The target is an XRE family transcriptional regulator from Muribaculaceae.

Target sequence: MDICDRINAIIQHENMNVSSFARHIGVGDQTVRGVVVMRRNKPGYDFLLKVVRAFDWLDTDWLITGEGNMVRSLKQQPDAAPVTDQVDALLTIIREKDERIEQLIRENTLLRHNP

Starting nanobody, numbered sequentially along the chain: QVQLQESGGGLVQPGGSLRLSCAASGSFSDSNDMGWYRQVPGKERELVATITSSGSTNFADSARGRFTISRGNAKNTVYLQMNNLKPEDTAVYYCWSDDRRSNDDDTWGQGTQVTVSS

All structures and effects described here are computed predictions, and real binding may differ.

The first step combines T50H and S56Y in CDR2. Predicted binding strength seems far lower than for the starting design. The binder's Thr50 hydrogen-bonds to the target's His24, while Ser56 only grazes the surface nearby. Bulky rings may crowd this patch, but the variant has no reliable pose to check that against.

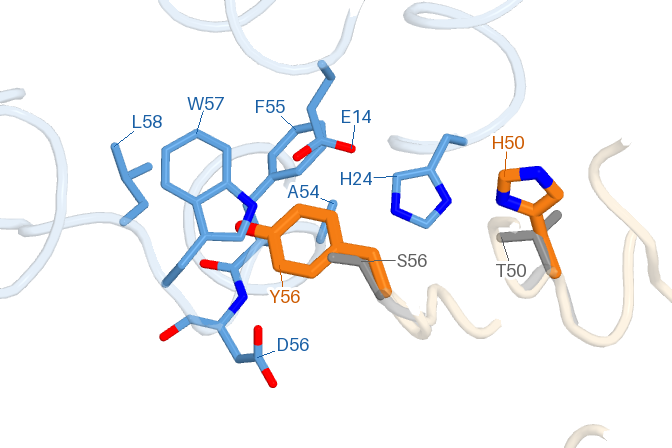
T50H and S56Y near target His24, Phe55 and Trp57, with old side chains in gray, new ones in orange and target residues in blue. In every panel, a dashed line is a polar contact in that particular model; the text counts only contacts that most of the models share.

With N58W, W96E and R100L, the predicted association seems to deteriorate sharply. In the starting binder, Asn58 hydrogen-bonds to the backbone of target His24 and rests against target Ala54. Trp96 lies against the target's Arg23, and Arg100 against its Met16 and Ser20. All of these contacts are disturbed together and no clear pose emerges, so the blame cannot be divided.

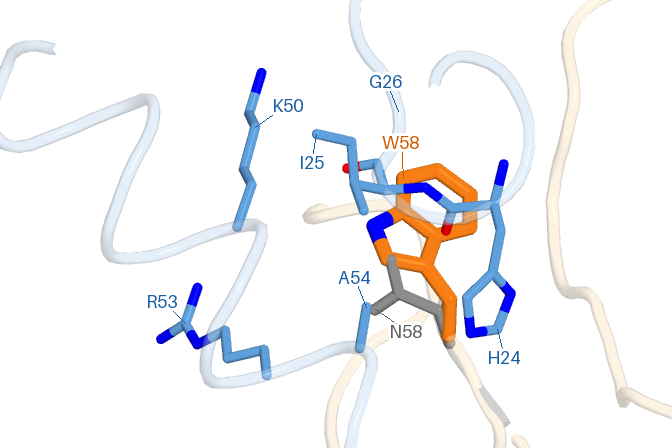
N58W beside target His24, Arg53 and Ala54.

Think of the next step, T50L, T52H and S54Y, as a large downgrade to predicted binding. The binder's Thr50 and Thr52 both meet target His24, and its Ser54 hydrogen-bonds to target Glu14. Three small hydroxyl side chains become larger ones, which may not fit here. The variant cannot be placed with confidence.

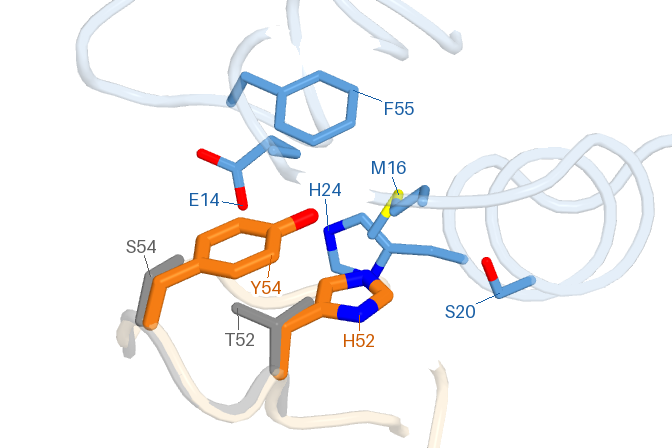
T52H and S54Y near target Glu14, Met16 and His24.

S54A alone is predicted to be unfavorable for binding, and its pose is uncertain. Alanine lacks the hydroxyl that the binder's Ser54 offers to target Glu14. Since it adds no bulk, the likely cost is the hydrogen bond, which no other residue supplies to Glu14 in this design.

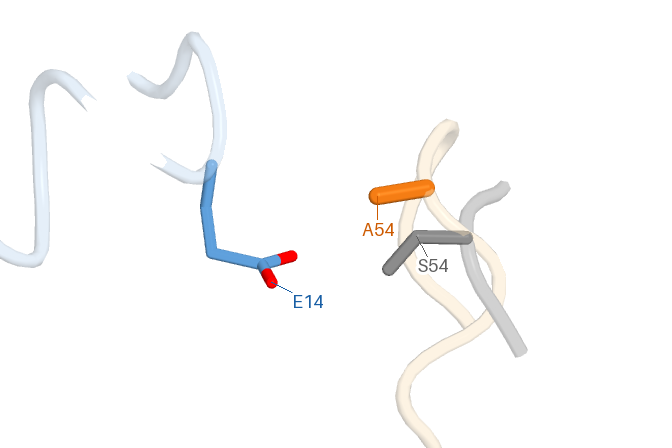
S54A next to target Glu14.

The variant with S56A and N58T probably binds much worse, according to the prediction, and finds no dependable pose. The binder's Ser56 makes only glancing contact, whereas Asn58 bonds to the backbone of target His24. The shorter, branched threonine may not reach that backbone, though the two substitutions are not tested separately.

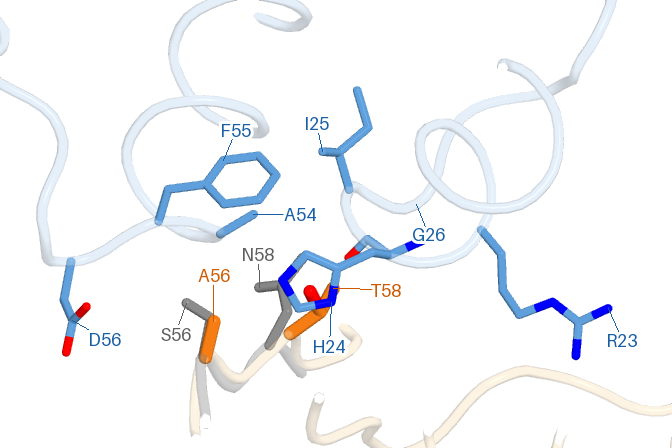
S56A and N58T near target His24, Ala54 and Phe55.

With N58S and R100S, affinity is estimated to be far lower than that of the starting design. Serine is polar but short, so it may miss both the target His24 backbone that Asn58 reaches and the Met16 and Ser20 surface that Arg100 covers. Without a trustworthy pose, this remains an inference.

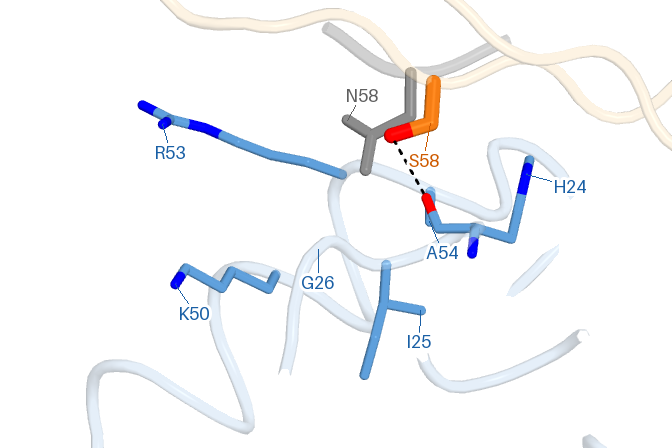
N58S beside target His24 and Ala54.

Predicted binding strength for the T57N variant seems level with the starting design. The binder's Thr57 only brushes the target's His24, Arg53 and Ala54, and asparagine does the same. A polar swap at this fringe position appears to matter little, and it is not kept.

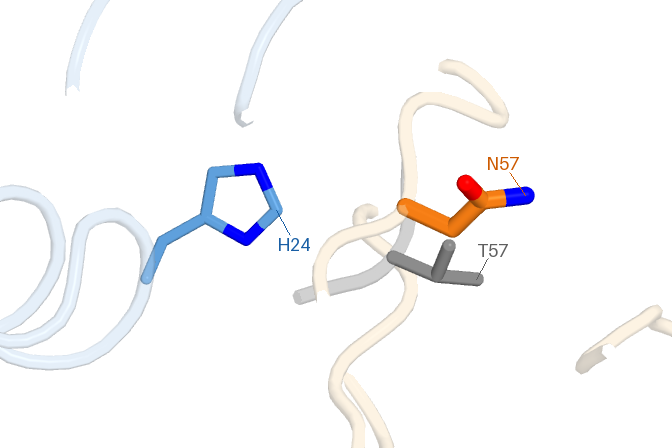
T57N near target His24.

With R100K in CDR3, the predicted association seems to improve. Where the binder's Arg100 rests on target Met16 and Ser20, Lys100 forms a salt bridge with target Glu14 and a hydrogen bond to its backbone. It also lies against target Asn15 and Met16 and pairs backbone to backbone with Asn17, while the binder's Ser102 gains a backbone hydrogen bond to Asn17. The charge is unchanged, so the slimmer lysine tip may simply fit better beside the acid. This becomes the best design so far.

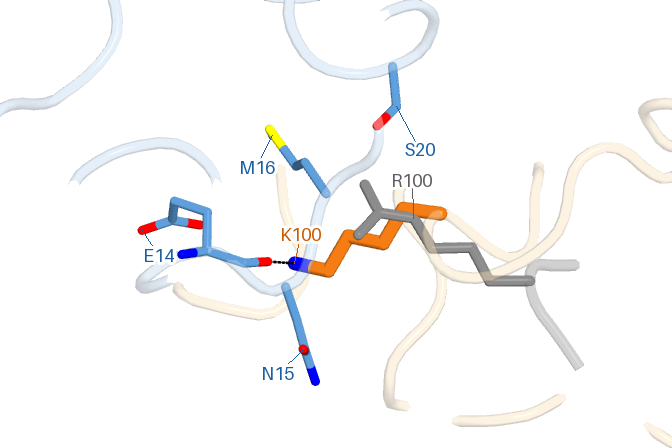
R100K among target Glu14, Asn15, Met16 and Ser20.

Think of D106W as a downgrade to predicted binding from the best design so far. The binder's Asp106 forms a salt bridge with target Arg23. Tryptophan still lies against that arginine but cannot balance its charge. Lys100 also loses its contacts with target Asn15, Met16 and Asn17, suggesting that the disturbance spreads along CDR3.

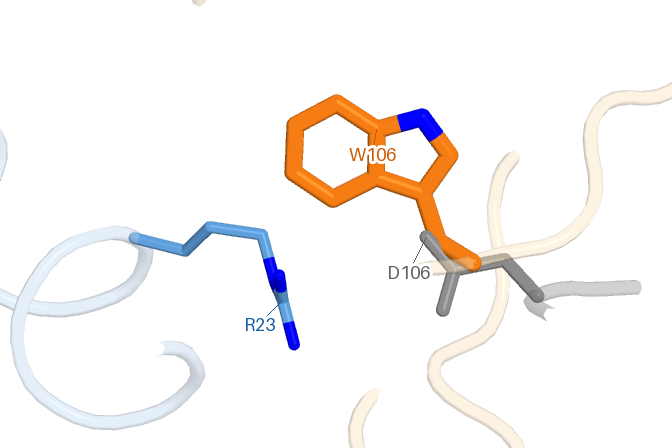
D106W against target Arg23.

Together, T50A and R101N are predicted to be strongly unfavorable for binding. The binder's Thr50 bonds to target His24, and its Arg101 leans on target Asn15. No reliable pose remains. Alanine cannot be too bulky, so the missing hydroxyl is a plausible cause, although R101N may contribute.

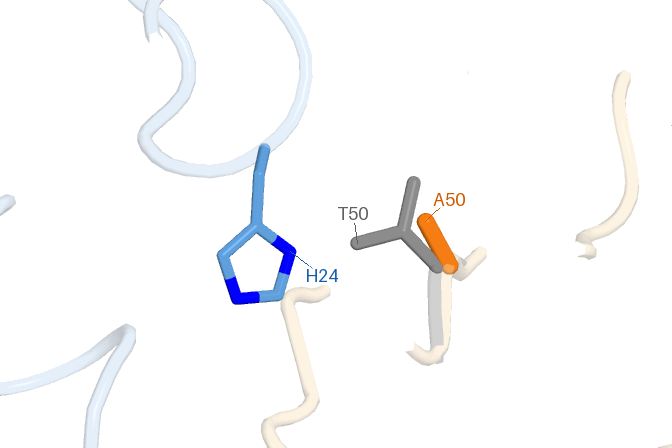
T50A next to target His24.

The variant with I51L, T52S and R101D probably binds better in the model. The binder's Thr52 rests on target His24, whereas Ser52 hydrogen-bonds to target Glu14. Leu51 only skims His24, and Asp101 gives up the old contact with target Asn15 without finding a steady new one. In the framework, Tyr37 now lies against target Arg23 and bonds to its backbone, and Leu47 meets target Gly26. Lys100 loses its bond to the Glu14 backbone and its packing on Asn15 and Met16. The binder seems to settle a little differently, and no single substitution can be credited. All three are carried forward.

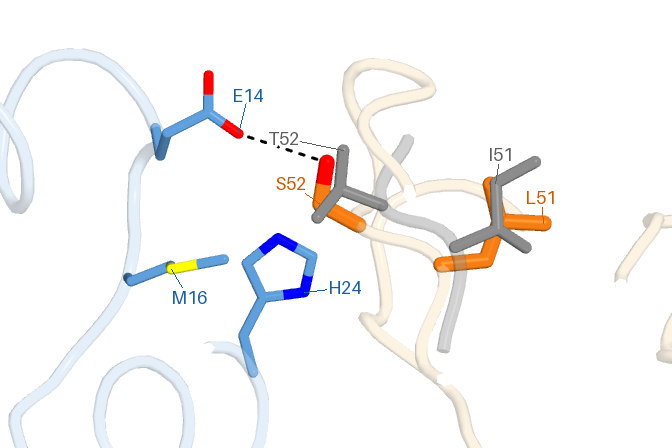
I51L and T52S near target Glu14, Met16 and His24.

With N32R and S54A, affinity is estimated to be higher than that of the best design so far. Binder position 32, in CDR1, has no steady target contact before or after, and the new Ala54 gives up the serine's hydrogen bond to target Glu14. However, the binder's Ser56 gains a bond to Glu14, and Asp33 gains one to target Ser20 as Asp98 loses contact there. S54A is predicted to hurt the starting design, but here Ser52 and Ser56 both serve Glu14, which may make Ser54 dispensable. The contacts do not explain what Arg32 adds. Both substitutions are kept.

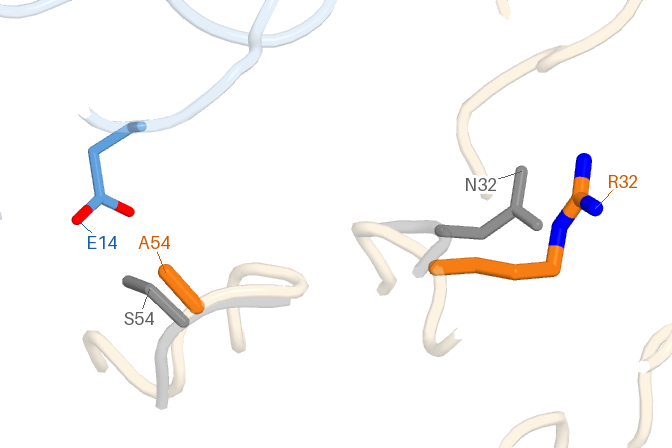
N32R and S54A, with target Glu14.

Predicted binding strength with S53V, T57D and W96H seems far lower than for the best design so far, and the pose is unresolved. The binder's Ser53 and Thr57 hardly touch the target, while Trp96 lies against target Arg23. Histidine offers that arginine a smaller ring, which could be costly, but the other substitutions may also matter.

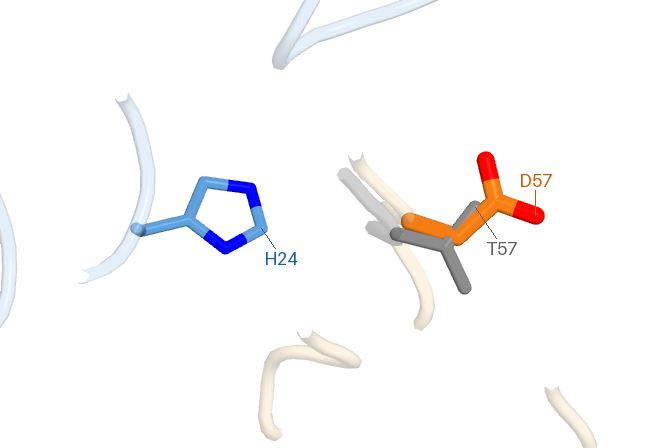
T57D near target His24.

With T50Q, A54K and N58Y, the predicted association seems to deteriorate greatly. The binder's Thr50 bonds to both the side chain and the backbone of target His24, and Asn58 also bonds to that backbone. Lysine at binder position 54 could in principle pair with target Glu14, but no convincing pose appears. Longer side chains may disrupt the close fit around His24.

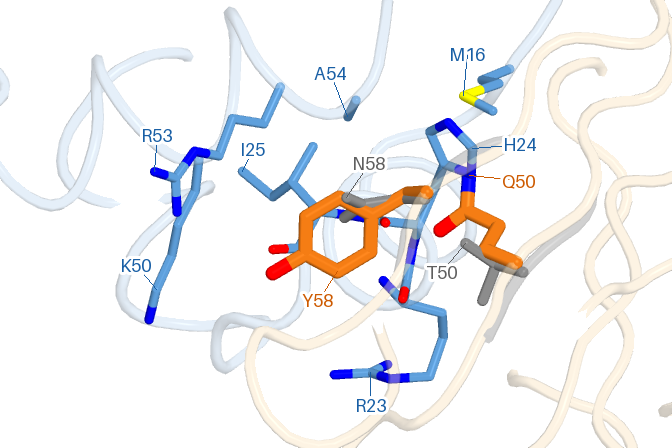
T50Q and N58Y around target His24 and Ala54.

Think of R32Y, S52L and S56K as a major downgrade to predicted binding. The binder's Arg32 has no lasting contact, but Ser52 and Ser56 both hydrogen-bond to target Glu14, and Ser56 also bonds to target Trp57. Both hydroxyls are removed at once, and the lysine's charge does not appear to compensate. The variant's placement is uncertain.

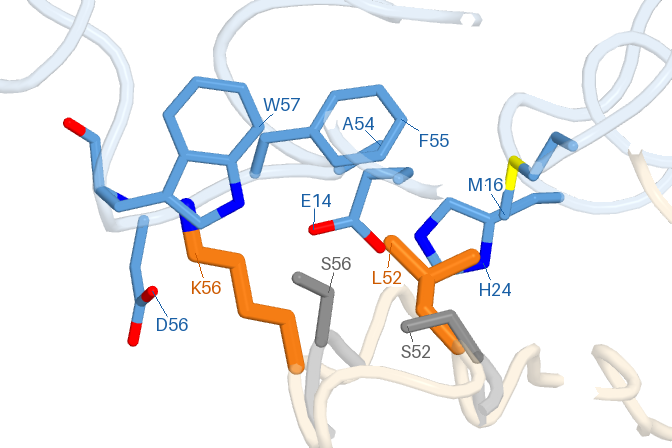
S52L and S56K near target Glu14, Met16 and Trp57.

S52L on its own is predicted to be unfavorable for binding, though less so than the preceding trio. The binder's Leu52 fits against target Glu14, Met16 and His24, but cannot make serine's hydrogen bond to Glu14. The binder's Asp33 also loses contact with Met16, and Thr50 loses its bond to the His24 backbone. The added packing apparently fails to repay these losses.

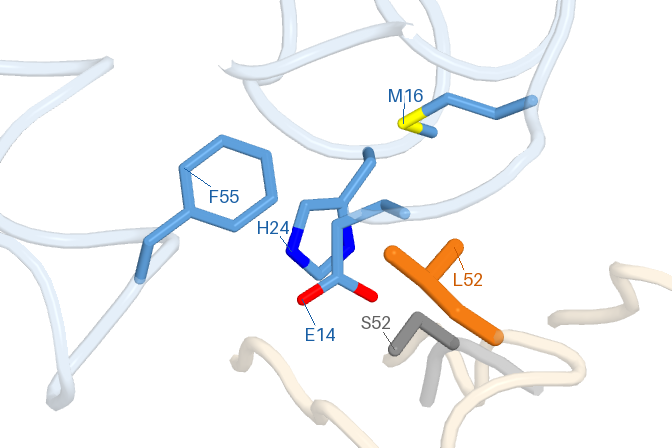
S52L among target Glu14, Met16, His24 and Phe55.

The best design overall carries N32R, I51L, T52S, S54A, R100K and R101D. It is predicted to bind far better than the starting nanobody, with a confidently modelled interface.

Final sequence: QVQLQESGGGLVQPGGSLRLSCAASGSFSDSRDMGWYRQVPGKERELVATLSSAGSTNFADSARGRFTISRGNAKNTVYLQMNNLKPEDTAVYYCWSDDKDSNDDDTWGQGTQVTVSS

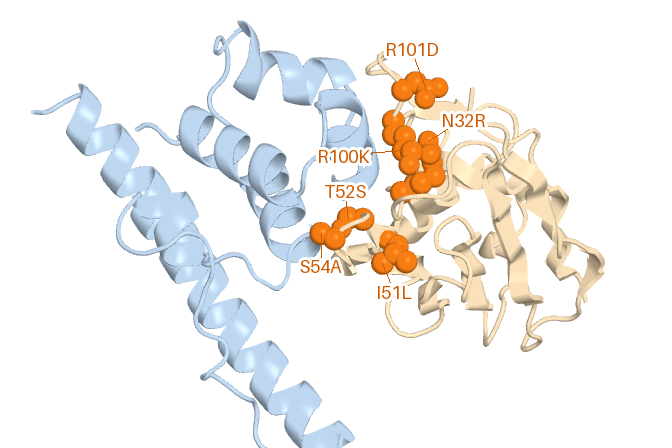
The final complex, with the target in pale blue, the binder in pale orange and the substituted side chains as orange spheres.

Against this target, the predictions favor compact polar side chains in CDR2. Target His24 is held by the binder's Thr50 and Asn58. Every variant replacing either fares much worse, although each also carries other substitutions. Target Glu14 favors small hydrogen-bond donors, here Ser52 and Ser56, and binder position 54 accepts alanine in the design where they fill that role.

Target Arg23 favors an acid at binder position 106, with the aromatic Tyr37, Trp96 and Trp108 packed around it. Further support comes from the binder's Asp33 bonding to target Ser20, Leu47 resting on target Gly26, and Asp61 forming a salt bridge with target Arg53. Lysine is favored over arginine at binder position 100 in the starting design, though it is not among the main contacts of the final one. The predictions argue against adding bulk around His24 and Glu14, leaving Glu14 without a donor, and trading a hydrogen bond or salt bridge for hydrophobic packing alone.